Editing an antibody against 4a-hydroxytetrahydrobiopterin dehydratase

The target is 4a-hydroxytetrahydrobiopterin dehydratase from Bacteroidota: MWKESNNALYRKFEFKDFSEAFAFMTRVAMEAEKMNHHPRWTNVYNTVEVWLNTHDAGDTVTEKDHKLSARIDRLVKSE

The starting antibody Fv, numbered sequentially along each chain: VH: QVQLVQSGAEVKKPGSSVKVSCKASGGSKYGLIIHWVRQAPGQGLEWMGGILFSSGAADYNQRFKGRVTITADESTSTAYMELSSLRSEDTAVYYCARFDVELPGAFALAYWGQGTLVTVSS VL: DIVMTQTPLSLSVTPGQPASISCRSSQSLLGLDGESDLHWYLQKPGQSPQLLIYFASDRFSGVPDRFSGSGSGTDFTLKISRVEAEDVGVYYCMQDLDDEYTFGQGTKLEIK

The two are predicted to dock like this:
């Protein structure tokens, strides 16, 4: 479940192992590039943390962030 | 159960402004976004812009740059669209529309207001 | 700018017969999840638009199964297997890939 706080949408994802986490990140990167809207994120082993906001809107949440969050959710479910 | 109720029809003179309201009820308030779409008589649908209620961030169709202002009052779940410097070609039905990010079909505009006719005539 | 082109712009159909409407985008609408950001709407006379199909092929709640969508990437089709009188109106495709929500020109469906 995504949380809106500190002017960002946030979600933590946990996977079986690093290979699955990296595959997820790769697919997210392709969706983000298609939208020209990119996350701030970290990966430690099987865990990926994602923060979404819009820098050009003064580092706040916009519809683009909600759209990217929804696309990320669909990628997790389709796997 | 999701409903969008818009303000009533308006008749305006060229050069004036109009402000149309759209009150949302039902559905999730998470990621609440209201879009505005207009339709001139006998013409197709034209997207004008949208606003995210939680941040007040609005996005606009560049064809309306400088003439349209979209705002929201989160406490009343009401969005407003103001179009300034009205011309006769702005005569149209103005719709508000939304989706629910927590339901299937997110970002497809599933829920529409009843439309507000704005007539610009001298 | 993504341009959405519908054909035909007008269609006259005998009740009970099929109808087919095409929509083409100037850019691919396909995501890596296999979904295309392409949606279909019907605007009946005097009414607001109503969502029929989302993500190219998924029927929205309450839409009869005689409506089906297909296609991927740039070319999409809406089919009505057996046109009924209540299907009269203008059909629009719409894309939301880059948040600029672009509609096709519309296809008017009439009963012969």
């Amino acid at each position: 479940m995504w949380k809106e706080s500190n002017n960002a949408l946030y979600r933590k994802f946990e996977f079986k192992d690093f290979s699955e986490a990296f595959a997820f990140m790769t697919r997210v990167a392709m969706e983000a590039e298609k939208m020209n809207h990119h996350p701030r994120w970290t990966n430690v082993y099987n865990t990926v943390e994602v923060w979404l906001n819009t820098h050009d809107a003064g580092d706040t949440v916009t519809e683009k962030d909600h759209k990217l969050s929804a696309r990320i959710d669909r990628l997790v479910k389709s796997e | 159960q999701v409903q969008l109720v818009q303000s009533g029809a308006e008749v305006k003179k060229p050069g004036s402004s109009v402000k149309v309201s759209c009150k949302a009820s039902g559905g999730s308030k998470y990621g609440l976004i209201i879009h505005w779409v207009r339709q001139a008589p006998g013409q197709g649908l034209e997207w004008m812009g949208g606003i995210l209620f939680s941040s007040g961030a609005a996005d606009y169709n560049q064809r309306f740059k400088g003439r349209v202002t979209i705002t929201a009052d989160e406490s009343t779940s009401t969005a407003y669209m103001e179009l300034s410097s009205l011309r006769s070609e702005d005569t149209a039905v103005y719709y508000c529309a939304r989706f629910d990010v927590e339901l299937p079909g997110a970002f497809a505009l599933a829920y529409w207001g009843q439309g507000t006719l704005v007539t610009v005539s001298s | 700018d993504i341009v959405m082109t519908q054909t035909p712009l007008s269609l006259s159909v005998t009740p009970g017969q099929p109808a087919s409407i095409s929509c083409r985008s100037s850019q691919s609408l396909l995501g890596l999840d296999g979904e295309s950001d392409l949606h279909w709407y019907l605007q009946k006379p005097g009414q607001s638009p109503q969502l029929l199909i989302y993500f190219a092929s998924d029927r929205f709640s309450g839409v009869p199964d005689r409506f089906s969508g297909s296609g991927s990437g740039t070319d999409f089709t809406l089919k009505i297997s057996r046109v009924e009188a209540e299907d009269v109106g203008v059909y629009y495709c719409m894309q939301d890939l880059d948040d600029e929500y672009t509609f096709g020109q519309g296809t008017k469906l009439e009963i012969k």

Every structure and binding outcome here is a computational prediction, not a measurement.

1. Q: Does a candidate with heavy-chain G31K and light-chain L29T and D99Q bind less or more avidly than the baseline, our starting design? A: About equally avidly, by prediction, so the baseline stays. Light-chain Gln99 rests against target Lys64 as the aspartate does, suggesting that this contact needs no negative charge. Heavy-chain Lys31 takes over from heavy-chain Tyr30 against target His66. Light-chain position 29 loses a faint contact with target Lys34, and heavy-chain Ser54 loses its hydrogen bond to target Glu4.

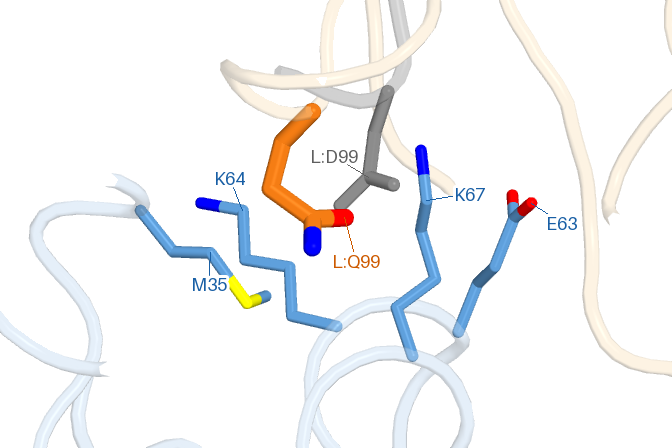
Light-chain D99Q, with the old side chain gray, the new one orange, and target Met35, Glu63, Lys64 and Lys67 blue. Each close-up shows one of several predicted models, with close polar atoms joined by dashes; the text follows the consensus of the predictions, so the two can differ.

2. Q: Heavy-chain Y30E with light-chain L32D and L97Q: keep or toss? A: Toss; predicted binding worsens. In the baseline, heavy-chain Tyr30 lies against target His66, light-chain Leu32 against target Arg27, Met30 and Glu31, and light-chain Leu97 against target Lys34. The candidate cannot be placed reliably, so its contacts are unknown. Trading so much nonpolar surface for polar groups is a plausible cause.

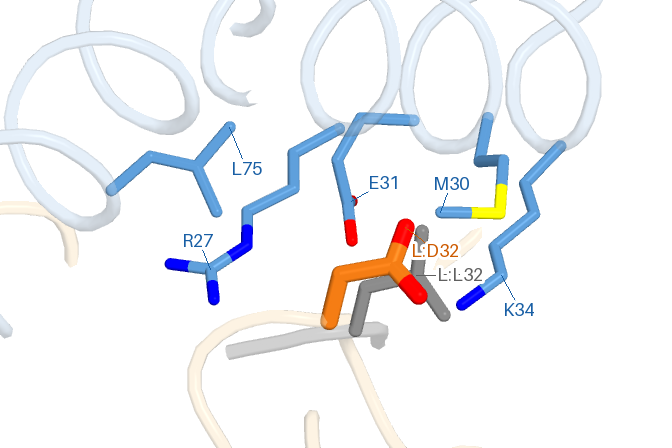
Light-chain L32D with target Arg27, Met30, Glu31, Lys34 and Leu75.

3. Q: How should light-chain L32W rank against the baseline? A: About level in predicted binding, and it is not adopted. Tryptophan keeps leucine's contacts with target Met30 and Glu31, including the backbone hydrogen bond to Glu31, but leaves target Arg27. The site apparently accepts a larger hydrophobic group without rewarding it.

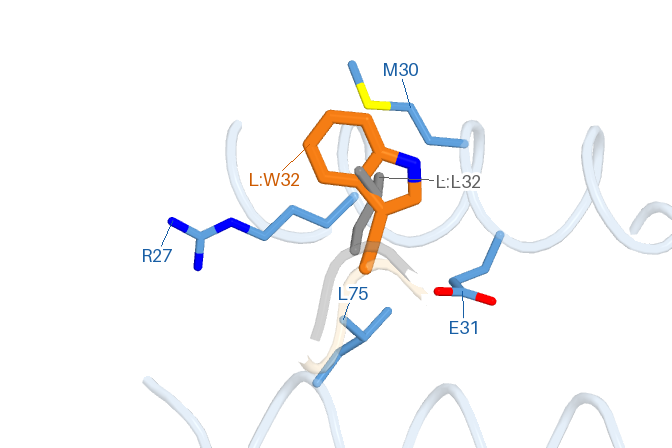
Light-chain L32W with target Arg27, Met30, Glu31 and Leu75.

4. Q: Where does a candidate with heavy-chain I33K and light-chain L32R and E35Y stand relative to the baseline? A: Far behind in predicted binding, with no dependable bound structure. Positive charges replace two hydrophobic contacts, heavy-chain Ile33 on target Glu63 and light-chain Leu32 around target Met30, while light-chain Glu35 only grazes target Arg74 to begin with. Lost packing may be responsible, but the edits cannot be judged separately.

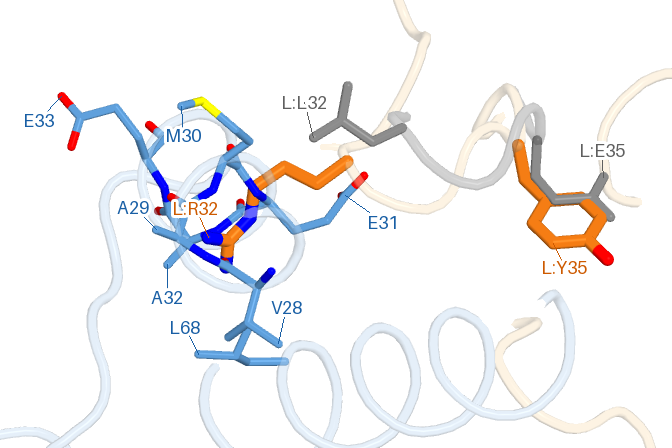
Light-chain L32R and E35Y, overlaid on the baseline's pose, with target residues including Met30, Glu31 and Leu68.

5. Q: If the baseline acquires heavy-chain Y30H and light-chain G31Y and D99Y, which way does binding move? A: Downward, the prediction says. The edits alter the heavy-chain ring on target His66 and put bulky light-chain rings where glycine skims target Glu31 and Lys34 and aspartate meets target Lys64. Crowding is conceivable, but the candidate's placement is too uncertain to show it.

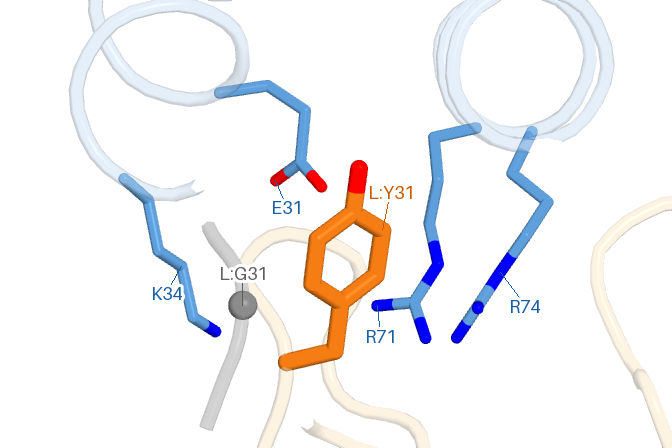
Light-chain G31Y with target Glu31, Lys34, Arg71 and Arg74.

6. Q: Is heavy-chain F99P with light-chain G31L and L97W an improvement over the baseline? A: No, predicted binding is on par, and the baseline stands. Light-chain Leu31 gains packing against target Arg71, while light-chain Trp97 gives up leucine's backbone hydrogen bond to that arginine and most of its contact with target Lys34. These changes may cancel. Heavy-chain position 99 loses only a marginal contact with target Glu63.

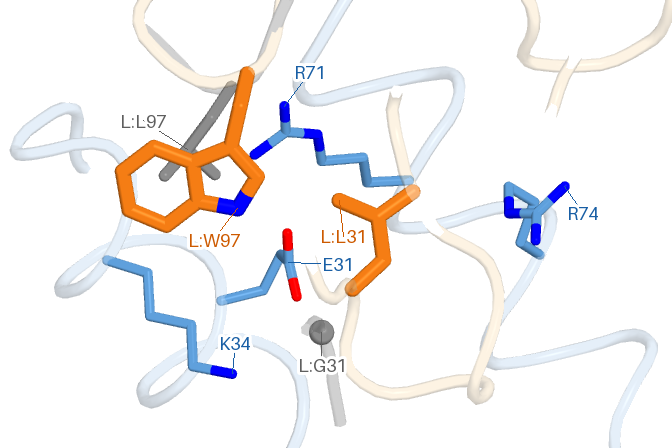
Light-chain L97W and G31L with target Glu31, Lys34, Arg71 and Arg74.

7. Q: With heavy-chain G31N and F99Y and light-chain F55G, does the antibody bind less or more avidly than the baseline? A: Less avidly, as modelled. Heavy-chain Asn31 gains a hydrogen bond to target His66, but heavy-chain Tyr99 finds no lasting contact and heavy-chain Ser54 lets go of target Glu4. Light-chain F55G removes the ring lying against target Arg74. Aromatic rings pair well with arginine, so that loss may contribute.

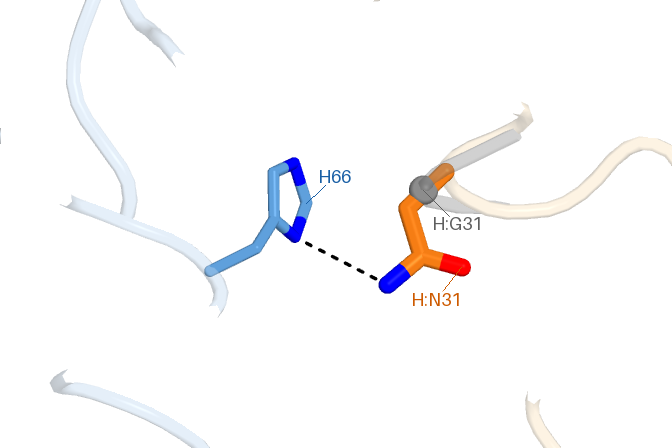
Heavy-chain G31N with target His66.

8. Q: Heavy-chain S55V with light-chain F55R and D99L: keep or toss? A: Toss; predicted binding worsens greatly. No trustworthy pose emerges, so we can only reason from the baseline. Valine lacks the hydroxyl that heavy-chain Ser55 can offer the backbone of target Val61. Light-chain Arg55 would bring positive charge toward target Arg74, and light-chain Leu99 would remove a polar neighbour of target Lys64. Any of these could hurt.

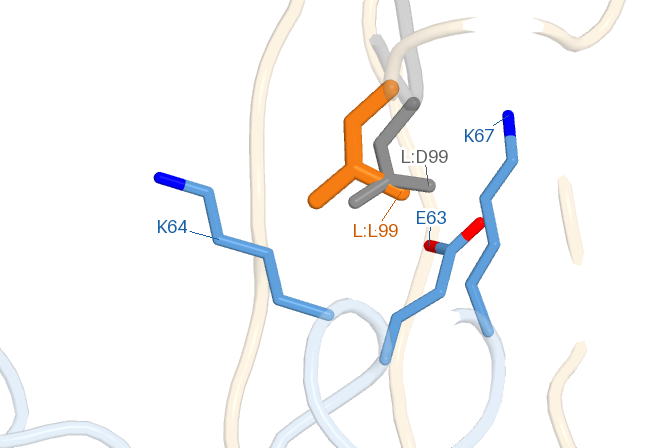
Light-chain D99L with target Glu63, Lys64 and Lys67.

9. Q: How should heavy-chain F107E with light-chain E35S and F55R rank against the baseline? A: Far below it in predicted binding. Two aromatic rings disappear: heavy-chain Phe107, which covers target His66, Lys67 and Ala70, and light-chain Phe55, beside target Arg74. The light-chain edits also make that arginine's surroundings more positive. Lost packing and repulsion are reasonable guesses, though the new contacts cannot be established.

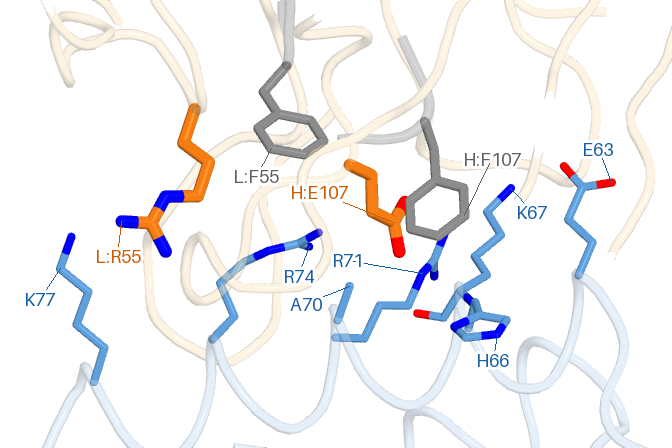
Heavy-chain F107E and light-chain F55R with target residues including His66, Lys67, Ala70 and Arg74.

10. Q: Where does a candidate with heavy-chain S55T and light-chain L32F and Y101R stand relative to the baseline? A: Ahead in predicted binding, and it becomes the baseline. Light-chain Arg101 replaces tyrosine's hydrogen bond to target Glu63 with a salt bridge. Heavy-chain Thr55, with its extra methyl group, packs against target Val61 while preserving the hydrogen bond to its backbone. Light-chain Phe32 stays on target Met30. Elsewhere, the backbone of heavy-chain Gly105 bonds to target Arg71, light-chain Glu35 pairs with target Arg74, and heavy-chain Phe107 trades target Ala70 for Glu63. Charge pairing is an attractive explanation, but no single edit can claim the gain.

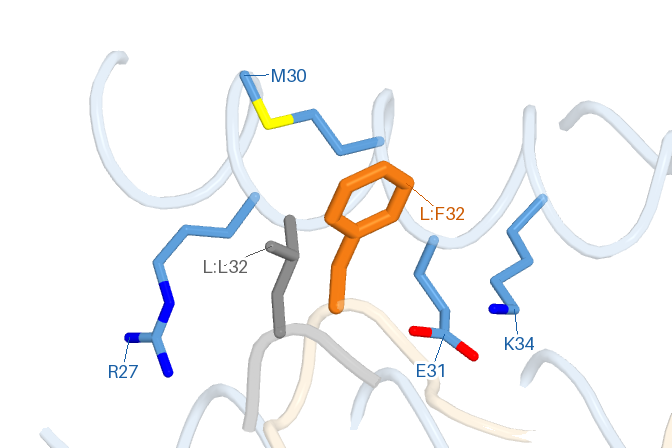
Light-chain L32F with target Arg27, Met30, Glu31 and Lys34.

11. Q: If this baseline acquires heavy-chain I33T and L52V and light-chain G31R, which way does binding move? A: Downward, by computation. Heavy-chain Thr33 scarcely reaches target Glu63, where isoleucine packs, and heavy-chain position 52 exchanges target Val61 for Glu63. Light-chain Arg31 brings its positive charge close to target Arg71 and Arg74, which lose their respective contacts with heavy-chain Gly105 and light-chain Phe55. Repulsion and poorer packing may outweigh new light-chain backbone bonds to target Lys67 and Arg71.

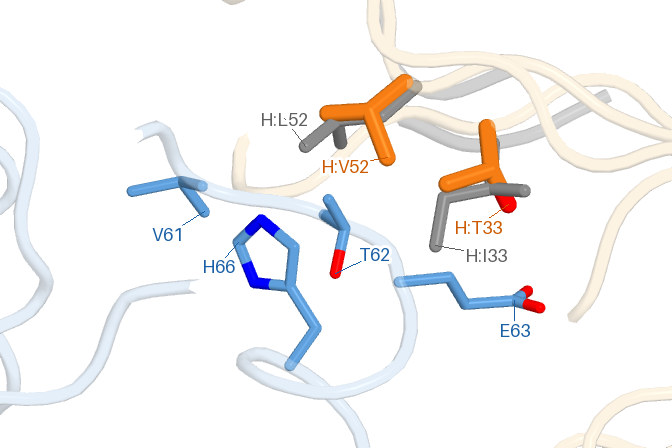
Heavy-chain L52V and I33T with target Val61, Thr62, Glu63 and His66.

12. Q: Is heavy-chain S54H an improvement over the baseline? A: No, it is a predicted step backward. Histidine hydrogen-bonds to target Glu4 just as serine does, and a like-charge approach between heavy-chain Asp59 and target Glu63 even disappears. The contacts do not explain this loss.

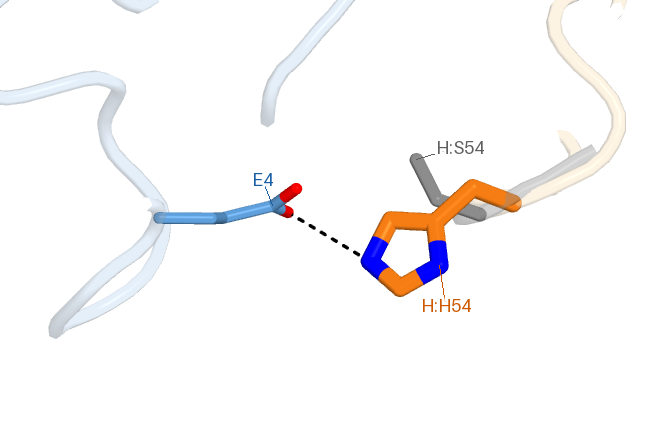
Heavy-chain S54H with target Glu4.

13. Q: Does the light-chain F32I candidate bind less or more avidly than the baseline? A: About equally avidly, as modelled, so the baseline is unchanged. Isoleucine retains the contact with target Met30 and the backbone hydrogen bond to target Glu31, and adds packing against that glutamate. As in candidate 3, the exact hydrophobic shape seems to matter little.

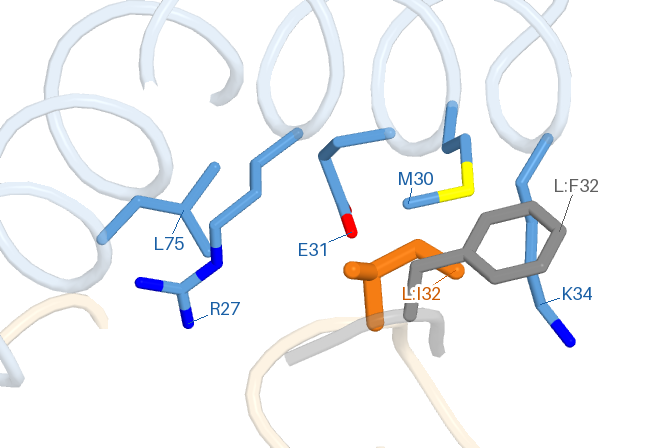
Light-chain F32I with target Arg27, Met30, Glu31, Lys34 and Leu75.

14. Q: Heavy-chain H35D and G105V with light-chain S28D: keep or toss? A: Toss; computed binding worsens. Heavy-chain His35 hydrogen-bonds to target Glu63, whereas aspartate confronts it with another negative charge. Heavy-chain Val105 loses glycine's backbone bond to target Arg71, perhaps because valine permits fewer loop shapes. Either change could matter. Light-chain position 28 only brushes target Lys34, before and after.

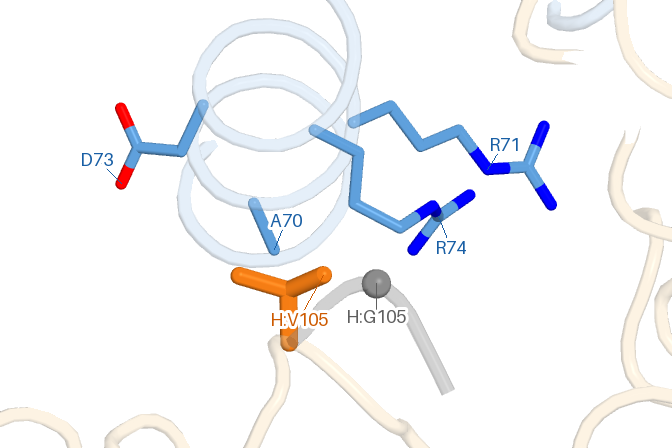
Heavy-chain G105V with target Ala70, Arg71, Asp73 and Arg74.

15. Q: How should heavy-chain P104G with light-chain F32I and E35A rank against the baseline? A: Above it in predicted binding, and all three edits carry forward. Heavy-chain Gly104, like the proline, only skims the target around Ala70 and Arg74. Light-chain Ala35 gives up the salt bridge to target Arg74, and light-chain Ile32 repeats its contacts from candidate 13. Since F32I alone is neutral, the gain probably involves the other edits, possibly through a more adaptable heavy-chain loop. The contacts offer no clear reason.

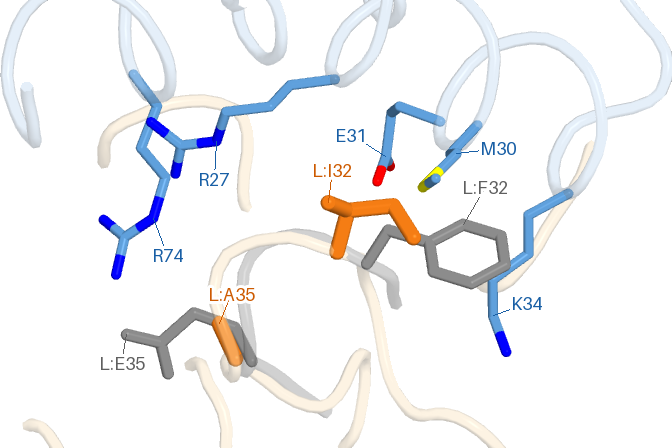
Light-chain F32I and E35A with target Arg27, Met30, Glu31, Lys34 and Arg74.

16. Q: Where does heavy-chain L109F stand relative to the baseline? A: Ahead, by prediction, and it becomes the baseline. Neither leucine nor phenylalanine here touches the target consistently. Elsewhere, light-chain Asp37 gains a salt bridge to target Lys34, and light-chain Ile32 stops packing against target Glu31. The benefit is presumably indirect, with the larger ring perhaps adjusting how the binding loops sit.

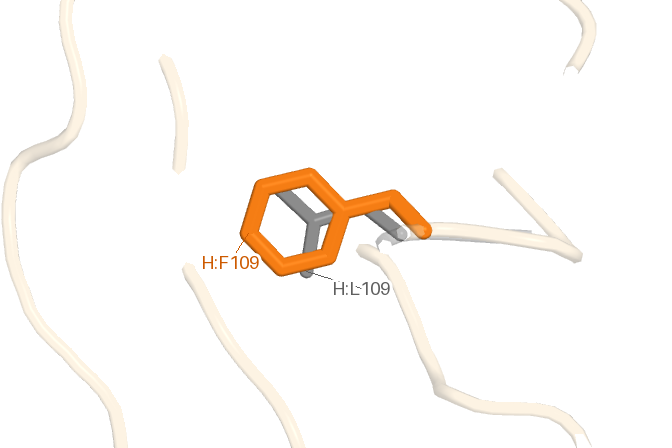
Heavy-chain L109F, with no target residue near enough to draw.

17. Q: If the baseline acquires heavy-chain F99Y alone, which way does binding move? A: Downward, in the prediction. Tyrosine keeps the packing that phenylalanine now makes against target Glu63 and adds a hydrogen bond, so the contacts alone would mislead us. Burying a hydroxyl may cost more than the bond returns. That would fit candidate 7, which also carries this tyrosine, and candidate 6, where proline is tolerated alongside other edits.

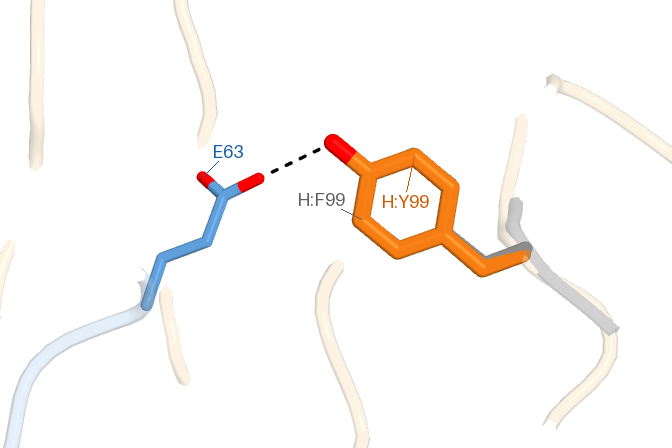
Heavy-chain F99Y with target Glu63.

18. Q: Are heavy-chain Y30I and G31S with light-chain D33Y an improvement over the baseline? A: No, predicted binding takes a step backward. Heavy-chain Ile30 loses tyrosine's contact with target His66, which heavy-chain Ser31, like glycine, hardly reaches. Light-chain Tyr33 spreads over target Glu31, Arg71, Arg74 and Leu75 but forfeits aspartate's salt bridge to Arg74. The broader packing apparently fails to cover the combined losses.

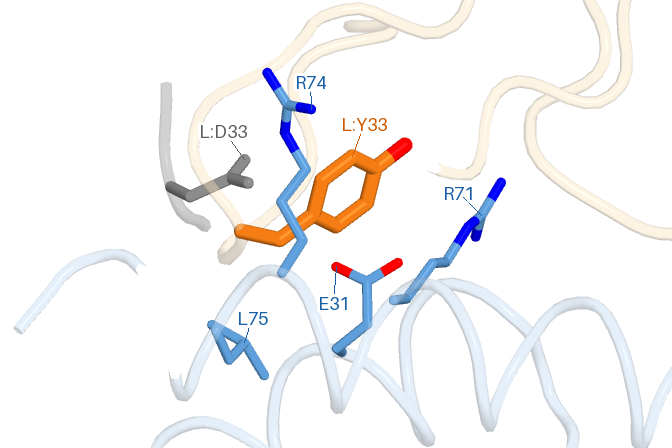
Light-chain D33Y with target Glu31, Arg71, Arg74 and Leu75.

The best design is candidate 16, carrying heavy-chain S55T, P104G and L109F and light-chain L32I, E35A and Y101R. It is predicted to bind far better than the start, with moderate confidence in the modelled interface.

Its sequence is: VH: QVQLVQSGAEVKKPGSSVKVSCKASGGSKYGLIIHWVRQAPGQGLEWMGGILFSTGAADYNQRFKGRVTITADESTSTAYMELSSLRSEDTAVYYCARFDVELGGAFAFAYWGQGTLVTVSS VL: DIVMTQTPLSLSVTPGQPASISCRSSQSLLGIDGASDLHWYLQKPGQSPQLLIYFASDRFSGVPDRFSGSGSGTDFTLKISRVEAEDVGVYYCMQDLDDERTFGQGTKLEIK

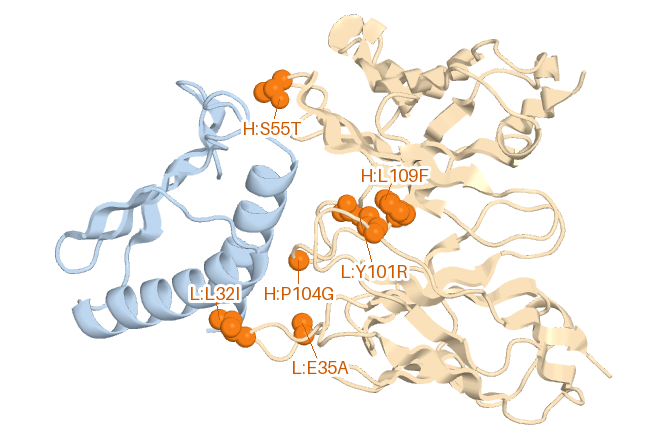
The whole final complex, with the target pale blue, the antibody pale orange, and side chains that differ from the start as orange spheres.

What, then, does this target want? The predictions favor a binder that matches its charges patch by patch. Target Glu63 takes a hydrogen bond from heavy-chain His35, a positive partner in light-chain Arg101, and nonpolar packing from heavy-chain Ile33, Phe99 and Phe107. The basic patch of target Lys34, Lys67, Arg71 and Arg74 takes acidic partners in light-chain Asp33, Asp37 and Asp96, along with the ring of light-chain Phe55 and the backbone of heavy-chain Gly105.

Around these, the favored design sets heavy-chain Tyr30, Leu52 and Phe107 against target His66, and a small hydroxyl-bearing residue at heavy-chain position 55 beside target Val61. Several hydrophobic side chains serve at light-chain position 32, against target Met30. Single edits favor serine over histidine at heavy-chain position 54, and phenylalanine over leucine at heavy-chain position 109, despite its lack of steady target contact.

The predictions argue against tyrosine at heavy-chain position 99. More tentatively, because those edits come in groups, they argue against adding negative charge beside target Glu63, placing arginine near target Arg71 and Arg74, or stripping away the aromatic and hydrophobic contacts.